Substitutions in a minibinder against a bacterial methylated-DNA--protein-cysteine methyltransferase

Target, bacterial methylated-DNA--protein-cysteine methyltransferase: MKDIFSHIIKVSSQYSAHHTRLNAAYLDTPLGPMIAIADETALYLLEFMDRKAFEQKIIRFLQKTKSKLITEITKPIGSIREELINYFNGTLKNFKTPIHYLGSPFQQKVWQALTKISYGKTKSYLQLAETIGKPTAFRAVAQANSTNPLAIIVPCHRVINANGNLGGYAAGIIRKKWLLEHEAKI

Starting binder, 70 residues: MNEDEVIEELDMDEILEFLFKVARRLKREGKSREEVREYLEKLIKRKFPQYKGLAKFIADFIAEEFENLR

Co-folded model of the target and the binder:
Amino acid sequence: MKDIFSHIIKVSSQYSAHHTRLNAAYLDTPLGPMIAIADETALYLLEFMDRKAFEQKIIRFLQKTKSKLITEITKPIGSIREELINYFNGTLKNFKTPIHYLGSPFQQKVWQALTKISYGKTKSYLQLAETIGKPTAFRAVAQANSTNPLAIIVPCHRVINANGNLGGYAAGIIRKKWLLEHEAKI
Amino acid sequence: MNEDEVIEELDMDEILEFLFKVARRLKREGKSREEVREYLEKLIKRKFPQYKGLAKFIADFIAEEFENLR
């Protein structure tokens, strides 16, 4: 996984006519390796690096932001690194790292609503759709939830089916189950 | 992606598919739920050291499905 990270940093300038630099960090977590991408003021992306199509997702991100990646530590990178350590050891329940949302207005509305789901609580996809005033759009809400670029800090894992079914393929179930059980302690 | 890259850089979804395959084989060989769980935990620690901290959790998750293994 560190080899994939180093490769992405090295070739990041190839994917766009870049006008800005974003800061990237490799993060070891109990759930596997993650990449964090931020500017000087806010976190843009926090994603597991072992997912299929990970490199394609980063390429699309670099093209969309017209950026290249550097590895300098900034305040948002330092903040999310520390907050994840404290989240996983059980001492942090509310993230304060500033977030910059990159998505459609509808996606951003869904992701912002996700941040209102308290640690250790869950909502159904329908309840989330009701929260944003669009109860008939729960399938579109589920799609927006699945495109969340900010794992854990934007808590898409707290949205489950109304019947209690976590849904999804087993690797998504493993992380989702782990996070929900982690948050249910204490 | 070539076959060598897939084998060496399995994601968690692919690792879980592999582990379920192992669990089904062990059940067909007559292993108990706990024997399967113990085997998987050790296997994860050996073959996927990047997930060694999750080894017990993943093994328990698969063992919860023991009755449904075919």
């Amino acid at each position: 996984m560190k080899d994939i990270f180093s490769h992405i940093i090295k070739v990041s300038s190839q994917y766009s006519a870049h006008h800005t630099r974003l800061n990237a960090a490799y993060l070891d977590t109990p759930l596997g390796p993650m990449i964090a991408i931020a500017d000087e003021t806010a976190l843009y992306l926090l994603e597991f690096m072992d997912r299929k199509a990970f490199e394609q997702k980063i390429i699309r991100f670099l093209q969309k932001t017209k950026s290249k990646l550097i590895t300098e530590i900034t305040k948002p990178i330092g903040s999310i690194r520390e907050e994840l350590i404290n989240y996983f050891n059980g001492t942090l329940k509310n993230f304060k790292t500033p977030i910059h949302y990159l998505g459609s207005p509808f996606q951003q509305k869904v992701w912002q609503a996700l941040t209102k789901i308290s640690y250790g609580k869950t909502k159904s996809y329908l309840q989330l759709a009701e929260t944003i005033g669009k109860p008939t759009a729960f399938r579109a809400v589920a799609q927006a939830n699945s495109t969340n670029p900010l794992a854990i800090i934007v808590p898409c894992h707290r949205v489950i089916n109304a019947n209690g079914n976590l849904g999804g393929y087993a690797a998504g179930i493993i992380r989702k189950k782990w996070l929900l059980e982690h948050e249910a302690k204490i | 992606m070539n076959e060598d890259e897939v084998i060496e850089e399995l994601d968690m979804d692919e690792i879980l598919e592999f582990l379920f395959k192992v669990a089904r084989r062990l059940k067909r060989e007559g292993k108990s739920r706990e024997e399967v769980r113990e085997y998987l935990e050790k296997l994860i620690k050996r073959k996927f050291p990047q997930y060694k901290g999750l080894a017990k959790f993943i093994a328990d998750f698969i063992a919860e499905e023991f009755e449904n293994l075919r």

The site on the target comprised a helical face (Ile173, Ile174, Arg175, Lys177, Trp178, Glu181), a stretch from Pro30 to Pro33, a charged loop (Asp50, Arg51, Lys52) and the N-terminus. In the starting binder, Leu54, Phe57, Ile58, Phe61 and Glu64 of helix 3 lay along the helical face. Met12 and Leu16 of binder helix 1 also reached target Ile174, while binder Asp11, Glu14 and Tyr51 engaged the charged loop.

All structures and binding effects came from computed models of the interface, and none was measured. Each mutant was made from, and compared with, the best design up to that point, called the template. Substitutions always refer to the binder.

(1) The affinity of the p.Glu9Asn, p.Leu10Ile, p.Gln50Leu mutant was estimated to be higher than that of the starting template. All three positions were in binder loops. Gln50 had made no lasting contact, whereas Leu50 rested against target Met1 and Pro33, nonpolar partners well suited to leucine. Asn9 grazed target Met1 as well as Ile4, and Ile10 brushed target Asp50. The new hydrophobic contact was a plausible source of the gain, although no substitution was tested alone. All three were carried forward.

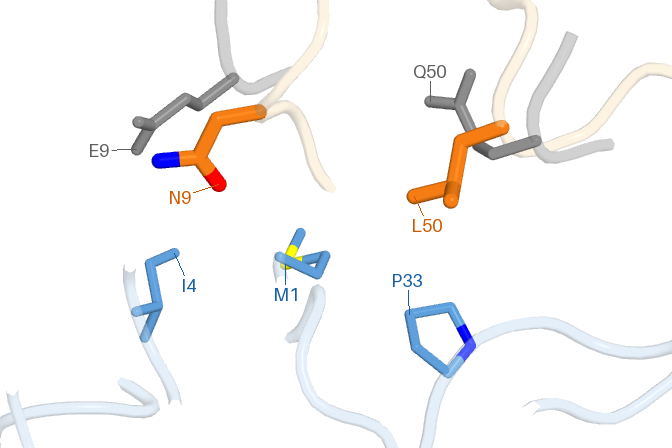
Substitutions p.Gln50Leu and p.Glu9Asn near target Met1, Ile4 and Pro33, with old side chains in gray, new ones in orange and target residues in blue. Throughout, dashed lines are the polar contacts of just the one model drawn; only those that persist from model to model count as bonds in the text.

(2) Against the target, the p.Phe57Gln form was predicted to perform far worse than the template. Phe57, in binder helix 3, had lain against target Ile174, Lys177, Trp178 and Glu181. With glutamine, the binder could not be placed reliably on the target. A flexible amide probably could not replace a broad ring that covered the tryptophan, the isoleucine and the aliphatic parts of the charged side chains.

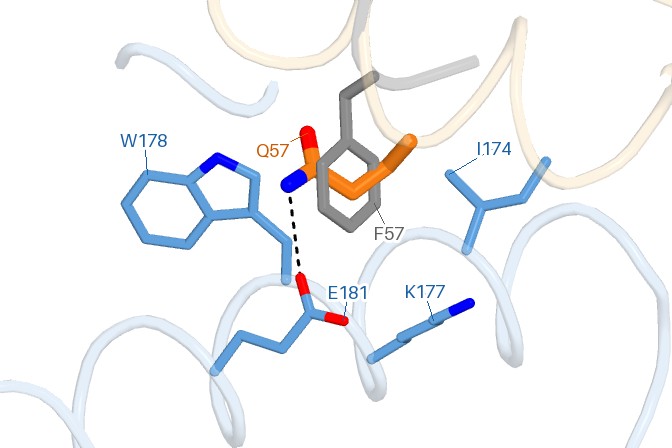
Substitution p.Phe57Gln beside target Ile174, Lys177, Trp178 and Glu181.

(3) With p.Leu16Ser and p.Ile58His, binding was predicted to be much poorer. Both original residues had touched target Ile174, from helices 1 and 3 respectively. Ser16 no longer reached it, while His58 kept the contact with a more polar side chain. Binder Leu54 gained contact with target Trp178, but binder Asp11 lost its hydrogen bond to the backbone of target Lys52. Poorer hydrophobic cover for target Ile174 was a likely cause, though the two effects could not be separated.

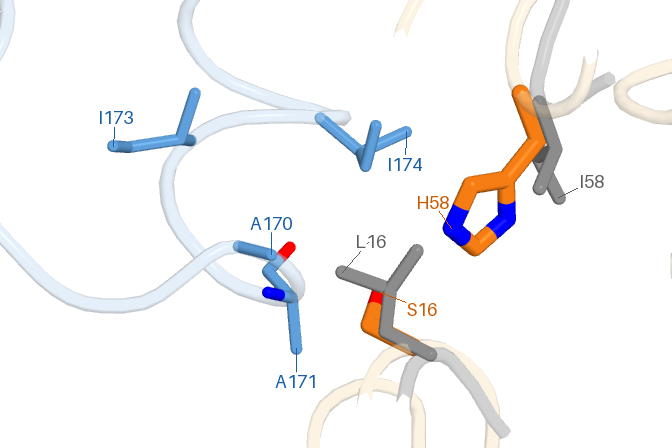
Substitutions p.Leu16Ser and p.Ile58His near target Ala170, Ala171, Ile173 and Ile174.

(4) In the p.Leu54Tyr, p.Phe57Tyr, p.Phe61His mutant, the binder's modelled hold on the target was far weaker. In the template, these helix 3 residues had together covered target Leu31 and the helical face from Ile173 to Glu181. The mutant yielded no dependable binding geometry. Each substitution put a polar group into a largely nonpolar interface, where burial without a hydrogen-bond partner is costly, but the loss could not be assigned to any one of them.

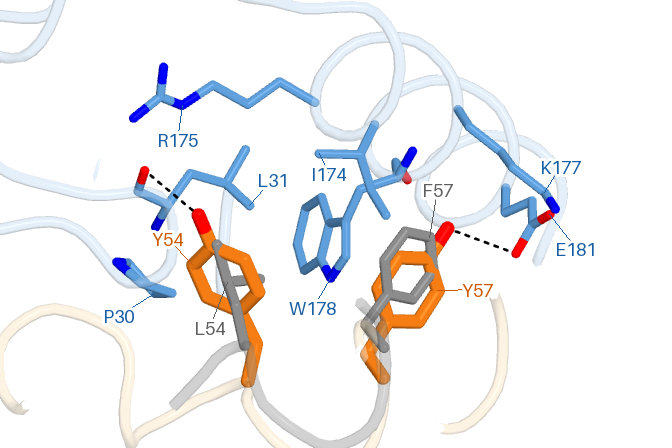
Substitutions p.Phe57Tyr and p.Leu54Tyr with target Leu31, Ile174, Lys177, Trp178 and Glu181.

(5) The estimated affinity of the p.Phe61Gln mutant was far below that of the template. Phe61, one helical turn beyond binder Phe57, had covered target Ile173, Ile174 and Lys177. With glutamine, the position of the binder became uncertain. This suggested that the adjacent target isoleucines needed a large nonpolar partner.

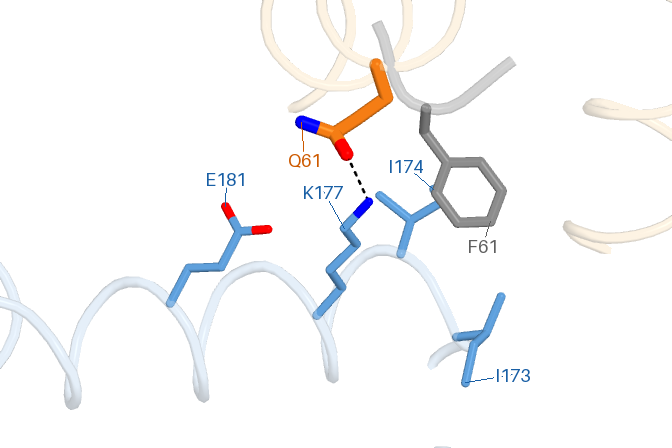
Substitution p.Phe61Gln beside target Ile173, Ile174, Lys177 and Glu181.

(6) The p.Glu8Arg, p.Phe57Gln, p.Glu64Arg form was expected to perform far worse than the template. Binder Glu8, in a loop, had only skimmed target Met1, while Glu64 in helix 3 had formed a salt bridge with target Lys177. No trustworthy arrangement of the complex emerged. Arg64 might have repelled the lysine, but p.Phe57Gln alone had produced a similar result in mutant 2, so little could be concluded about the arginines.

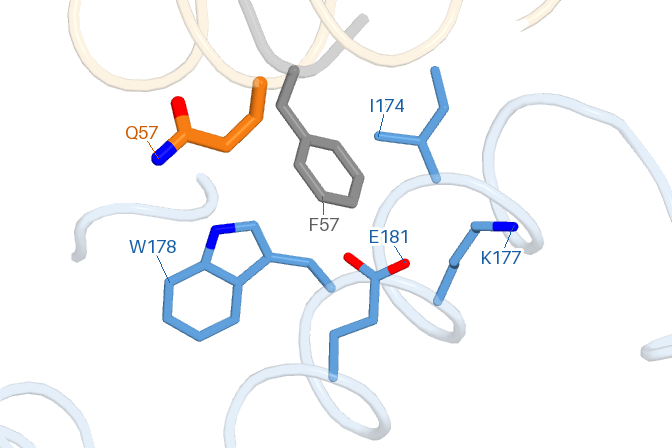
Substitution p.Phe57Gln, from the triple mutant, with target Ile174, Lys177, Trp178 and Glu181.

(7) When p.Val6Ile and p.Met12Ile were made, binding was predicted to improve. Binder position 6, in a loop, stayed clear of the target with either residue. In helix 1, Met12 had touched only target Ile174 in the template. Ile12 kept that contact, added one with target Arg175 and formed a hydrogen bond from its backbone to target Asp50. The shorter, branched side chain may have seated this end of the helix more closely. Both substitutions were carried forward.

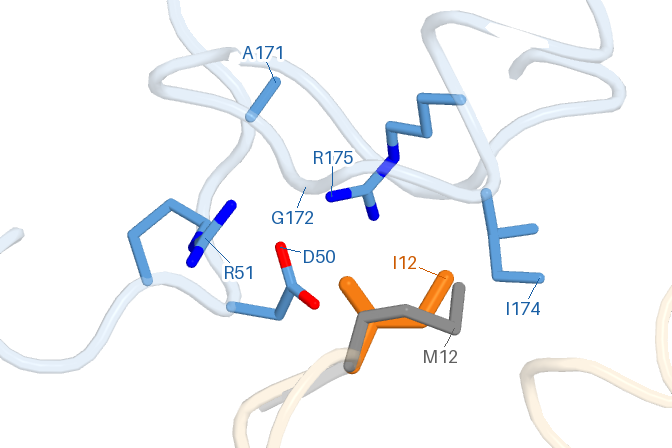
Substitution p.Met12Ile among target Asp50, Arg51, Ile174 and Arg175.

(8) In the p.Leu54Phe mutant, the binder's computed hold on the target was essentially unchanged. Leu54, in helix 3, had contacted target Leu31 and Trp178, and the larger ring also reached target Ile174 and Arg175. Meanwhile, binder Ile12 exchanged its contact with target Ile174 for one with Arg51, and its hydrogen bond to target Asp50 shifted to that residue's backbone. The ring thus appeared to redistribute the packing without improving it. Leu54 was retained.

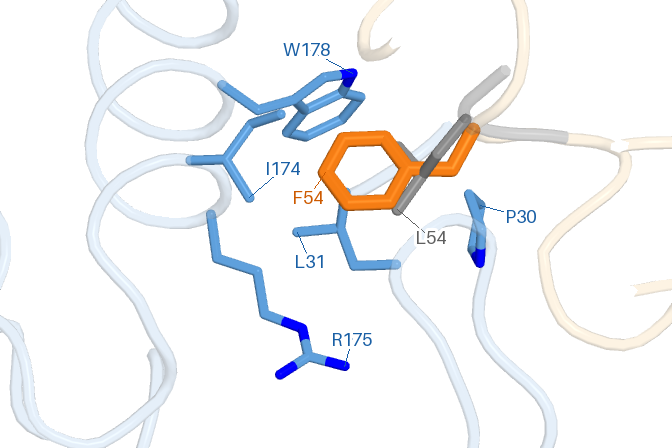
Substitution p.Leu54Phe with target Pro30, Leu31, Ile174, Arg175 and Trp178.

(9) The affinity of the p.Asn9Asp, p.Glu14Asp mutant was estimated to be lower than that of the template. The binder's loop residue Asn9 had lain against target Ile4, and Asp9 lost that contact. In helix 1, Asp14 preserved the salt bridge with target Lys52 but not the packing provided by the longer glutamate. Either a new charge near a nonpolar residue or the shorter reach could have accounted for the decline.

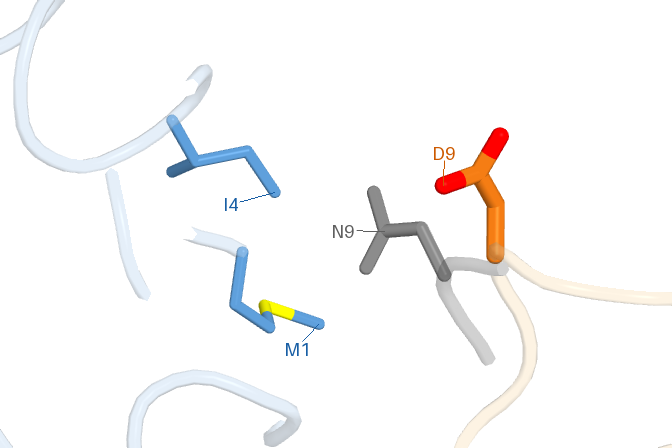
Substitution p.Asn9Asp near target Met1 and Ile4.

(10) The p.Ile12Met form was predicted to perform worse than the template. Restoring methionine to binder helix 1 preserved the contact with target Ile174 but removed the one with Arg175, along with the backbone hydrogen bond to target Asp50. Because binder Ile6 remained, this reversion isolated position 12 and supported Ile12 as a source of the gain in mutant 7.

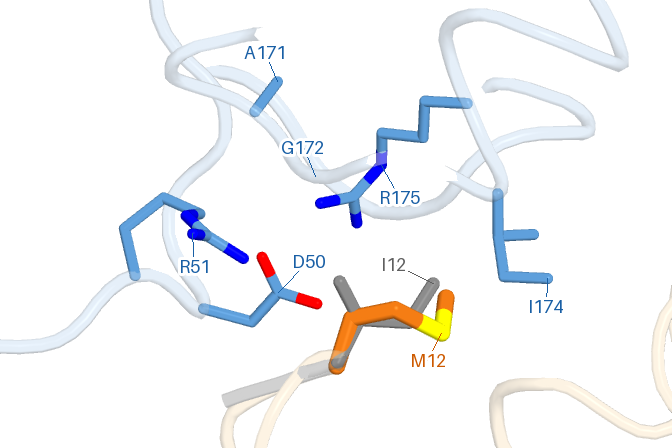
Substitution p.Ile12Met among target Asp50, Arg51, Ile174 and Arg175.

(11) With p.Asp11Ser, p.Tyr39Arg and p.Leu50Ala, binding was expected to be poorer. The binder's loop residue Asp11 had formed a salt bridge with target Arg51 and a hydrogen bond to the backbone of target Lys52, whereas Ser11 merely touched target Asp50. Salt bridges from binder Asp13 and Glu14 to the same target loop also disappeared. Ala50 fell short of target Met1 and Pro33, and position 39, in helix 2, remained outside the interface. Charge pairing and hydrophobic contact were lost together, and either may have mattered.

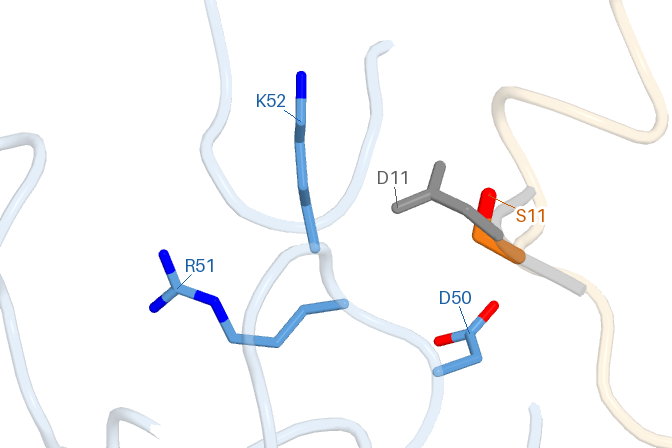
Substitution p.Asp11Ser beside target Asp50, Arg51 and Lys52.

(12) In the p.Ile15Ala mutant, the binder's predicted hold on the target was far stronger. Neither side chain at this helix 1 position made a lasting contact with the target. Elsewhere, binder Asn9 settled against target Met1, and binder Phe61 regained a contact with target Ile173 that had lapsed in the template. These changes did not readily explain so large a gain. Alanine favors helices, and its small size may have let the binder's helices settle differently. The substitution was carried forward.

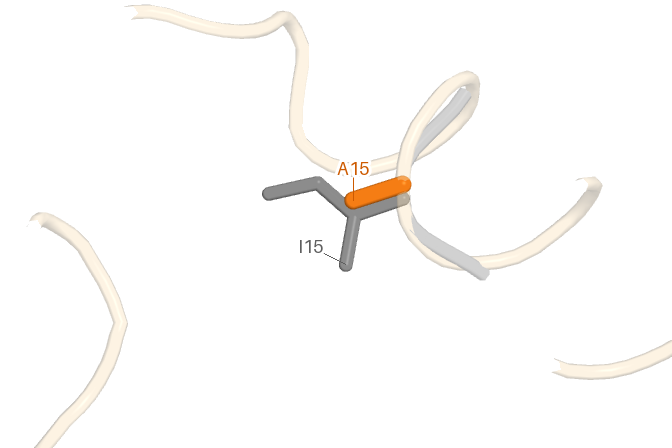
Substitution p.Ile15Ala, with no target residue near enough to be drawn.

(13) The estimated affinity of the p.Ile12Phe, p.Leu16Met mutant was much lower than that of the template. In binder helix 1, Phe12 still contacted target Ile174 and Arg175 and still hydrogen-bonded to Asp50, now backbone to backbone. Met16, like leucine, touched target Ile174. However, binder Asp11 lost its salt bridge with target Arg51, and binder Phe61 lost contact with target Ile173. The altered side-chain shapes may have displaced neighboring parts of the interface, although neither was tested alone.

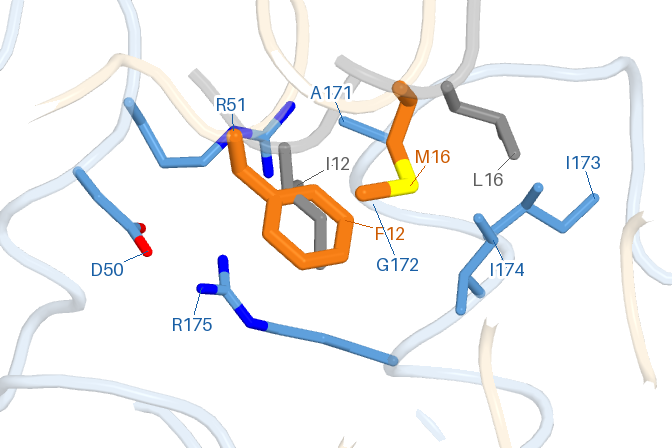
Substitutions p.Ile12Phe and p.Leu16Met with target Asp50, Arg51, Ile173, Ile174 and Arg175.

(14) Against the target, the p.Ile12Gln, p.Leu50Gln form was predicted to fare far worse than the template. Binder Gln12 touched target Ile174 but lost the contact with Arg175 and the hydrogen bond to Asp50. Binder Gln50 left target Met1 and Pro33 and instead hydrogen-bonded to target Asp50, while binder Asp11 no longer lay against target Arg51. The new, probably exposed hydrogen bond seemed a poor exchange for the lost nonpolar contacts.

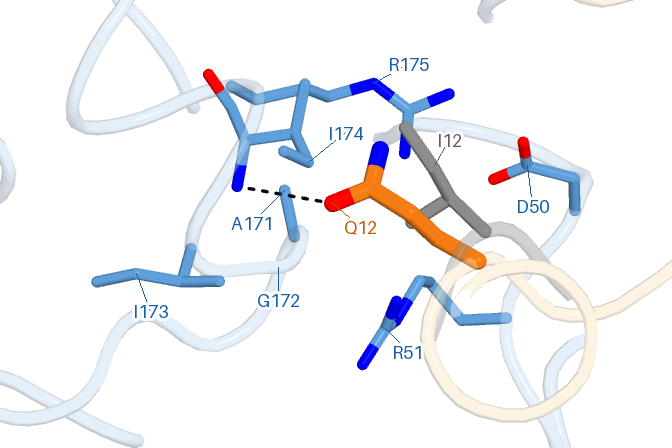
Substitution p.Ile12Gln among target Asp50, Arg51, Ile174 and Arg175.

(15) When p.Ile12Tyr, p.Leu50Trp and p.Phe61Leu were made, modelled binding was much poorer. Binder Tyr12 lay against target Asp50, Arg51 and Arg175 but no longer touched Ile174. Binder Leu61 kept target Ile174 while losing Ile173 and Lys177. Binder Trp50 maintained contact with target Met1 and Pro33, and new backbone hydrogen bonds formed to target Pro30 and Gly32, although binder Asn9 detached from target Met1. The added contacts apparently did not offset the reduced coverage of the helical face.

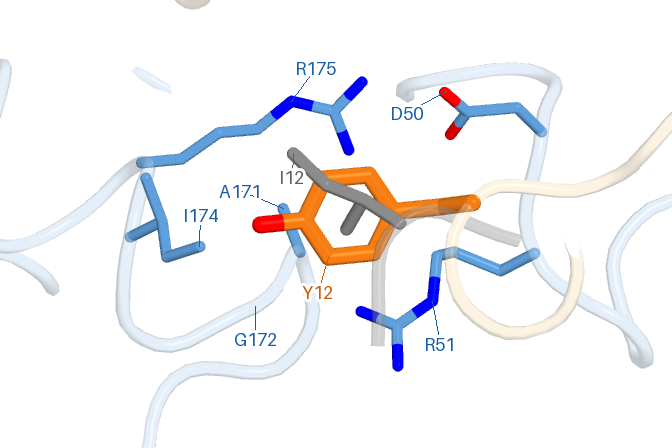
Substitution p.Ile12Tyr among target Asp50, Arg51, Ile174 and Arg175.

(16) In the p.Phe57Met mutant, the binder's computed hold on the target was far weaker. Binder Met57 retained target Ile174 and Trp178 and reached Leu31, but lost Lys177 and Glu181. Together with the glutamine result, this suggested that hydrophobicity alone was insufficient and that the site needed the breadth and rigidity of the phenyl ring.

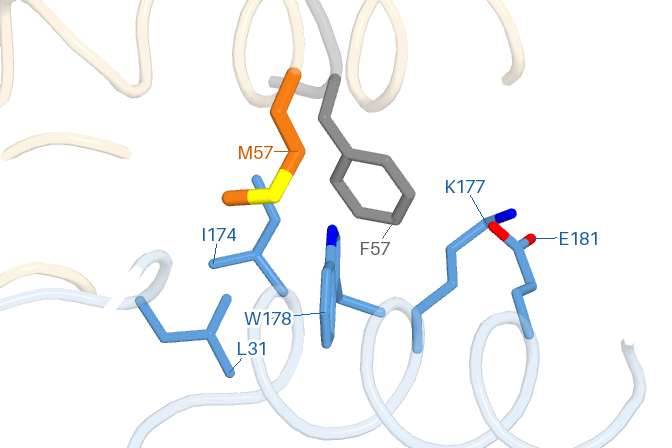
Substitution p.Phe57Met with target Leu31, Ile174, Lys177, Trp178 and Glu181.

(17) The affinity of the p.Ile58Met mutant was estimated to be close to that of the template. Both side chains contacted target Ile174 from helix 3, and binder Tyr51 gained some packing against target Asp50. Position 58 thus appeared to tolerate a change in shape between nonpolar residues of similar size. Ile58 was retained.

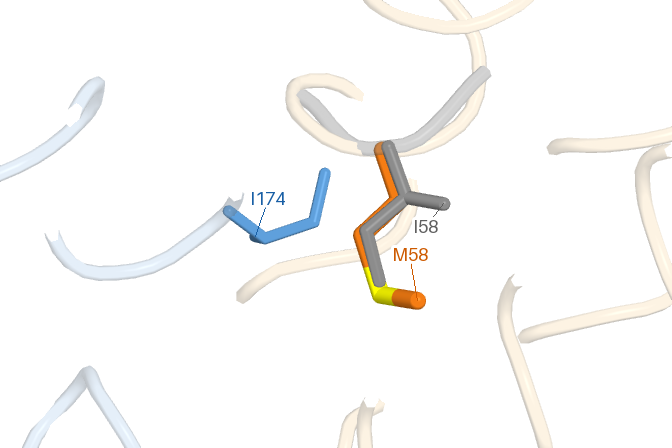
Substitution p.Ile58Met beside target Ile174.

(18) The p.Ile10Leu, p.Tyr51Phe, p.Glu64Val form was expected to perform far worse than the template. Binder Leu10 lost a marginal contact with target Asp50. Binder Phe51, also in a loop, touched that aspartate but lacked the hydroxyl to hydrogen-bond with it, and Val64 in helix 3 could not form the salt bridge with target Lys177. Binder Asn9 and Asp11 also lost their hydrogen bonds to the target backbone. The combined loss of polar interactions was a likely cause, though the individual contributions were unresolved.

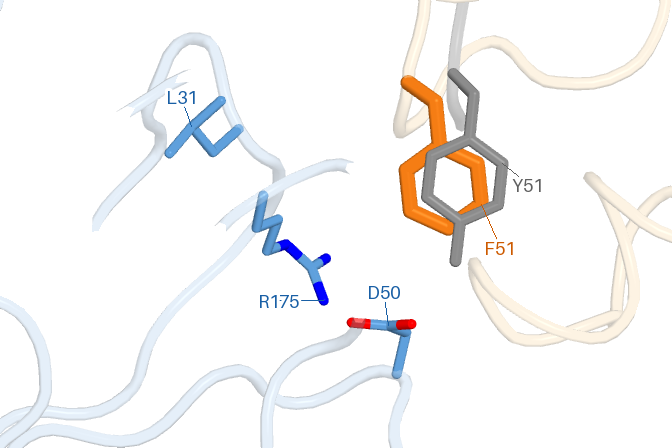
Substitution p.Tyr51Phe with target Leu31, Asp50 and Arg175.

The best design overall was mutant 12, which carried p.Val6Ile, p.Glu9Asn, p.Leu10Ile, p.Met12Ile, p.Ile15Ala and p.Gln50Leu. It was predicted to bind far better than the starting design, and its interface was modelled with confidence.

Final binder: MNEDEIIENIDIDEALEFLFKVARRLKREGKSREEVREYLEKLIKRKFPLYKGLAKFIADFIAEEFENLR

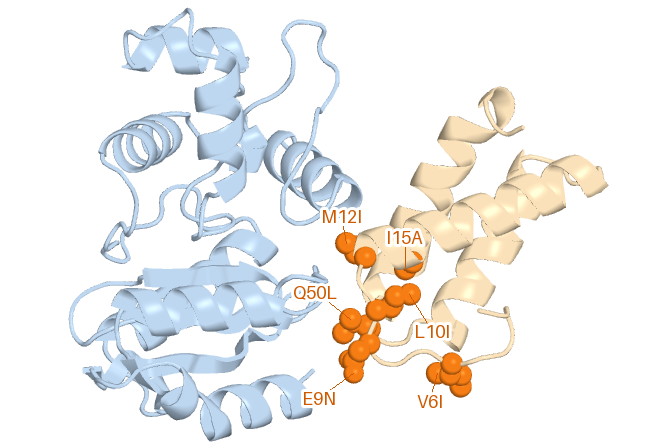
The final complex, with the target in pale blue, the binder in pale orange and side chains that differ from the start as orange spheres.

The predictions favored a binder that covered the target's helical face with closely fitted nonpolar side chains. Phenylalanines at binder positions 57 and 61 had the clearest support, the first over target Trp178 and the second over target Ile173, with both reaching Ile174 and Lys177. Binder Leu16, Ile58 and a compact, branched Ile12 completed the cover of target Ile174. Position 54 accepted leucine or phenylalanine, and position 58 isoleucine or methionine. Away from the interface, alanine was strongly preferred to isoleucine at position 15.

At the edges, on evidence from combined substitutions, the predictions favored binder Leu50 against target Met1 and Pro33, Asn9 near the target N-terminus, and a Tyr51 hydroxyl for target Asp50. They also favored acidic residues facing the target's basic ones, with binder Asp11 at Arg51 and Lys52, and binder Glu64 at Lys177. They disfavored polar side chains in the hydrophobic center, replacement of either phenylalanine, and combinations that put an aromatic ring at position 12 or removed the peripheral salt bridges and hydrogen bonds.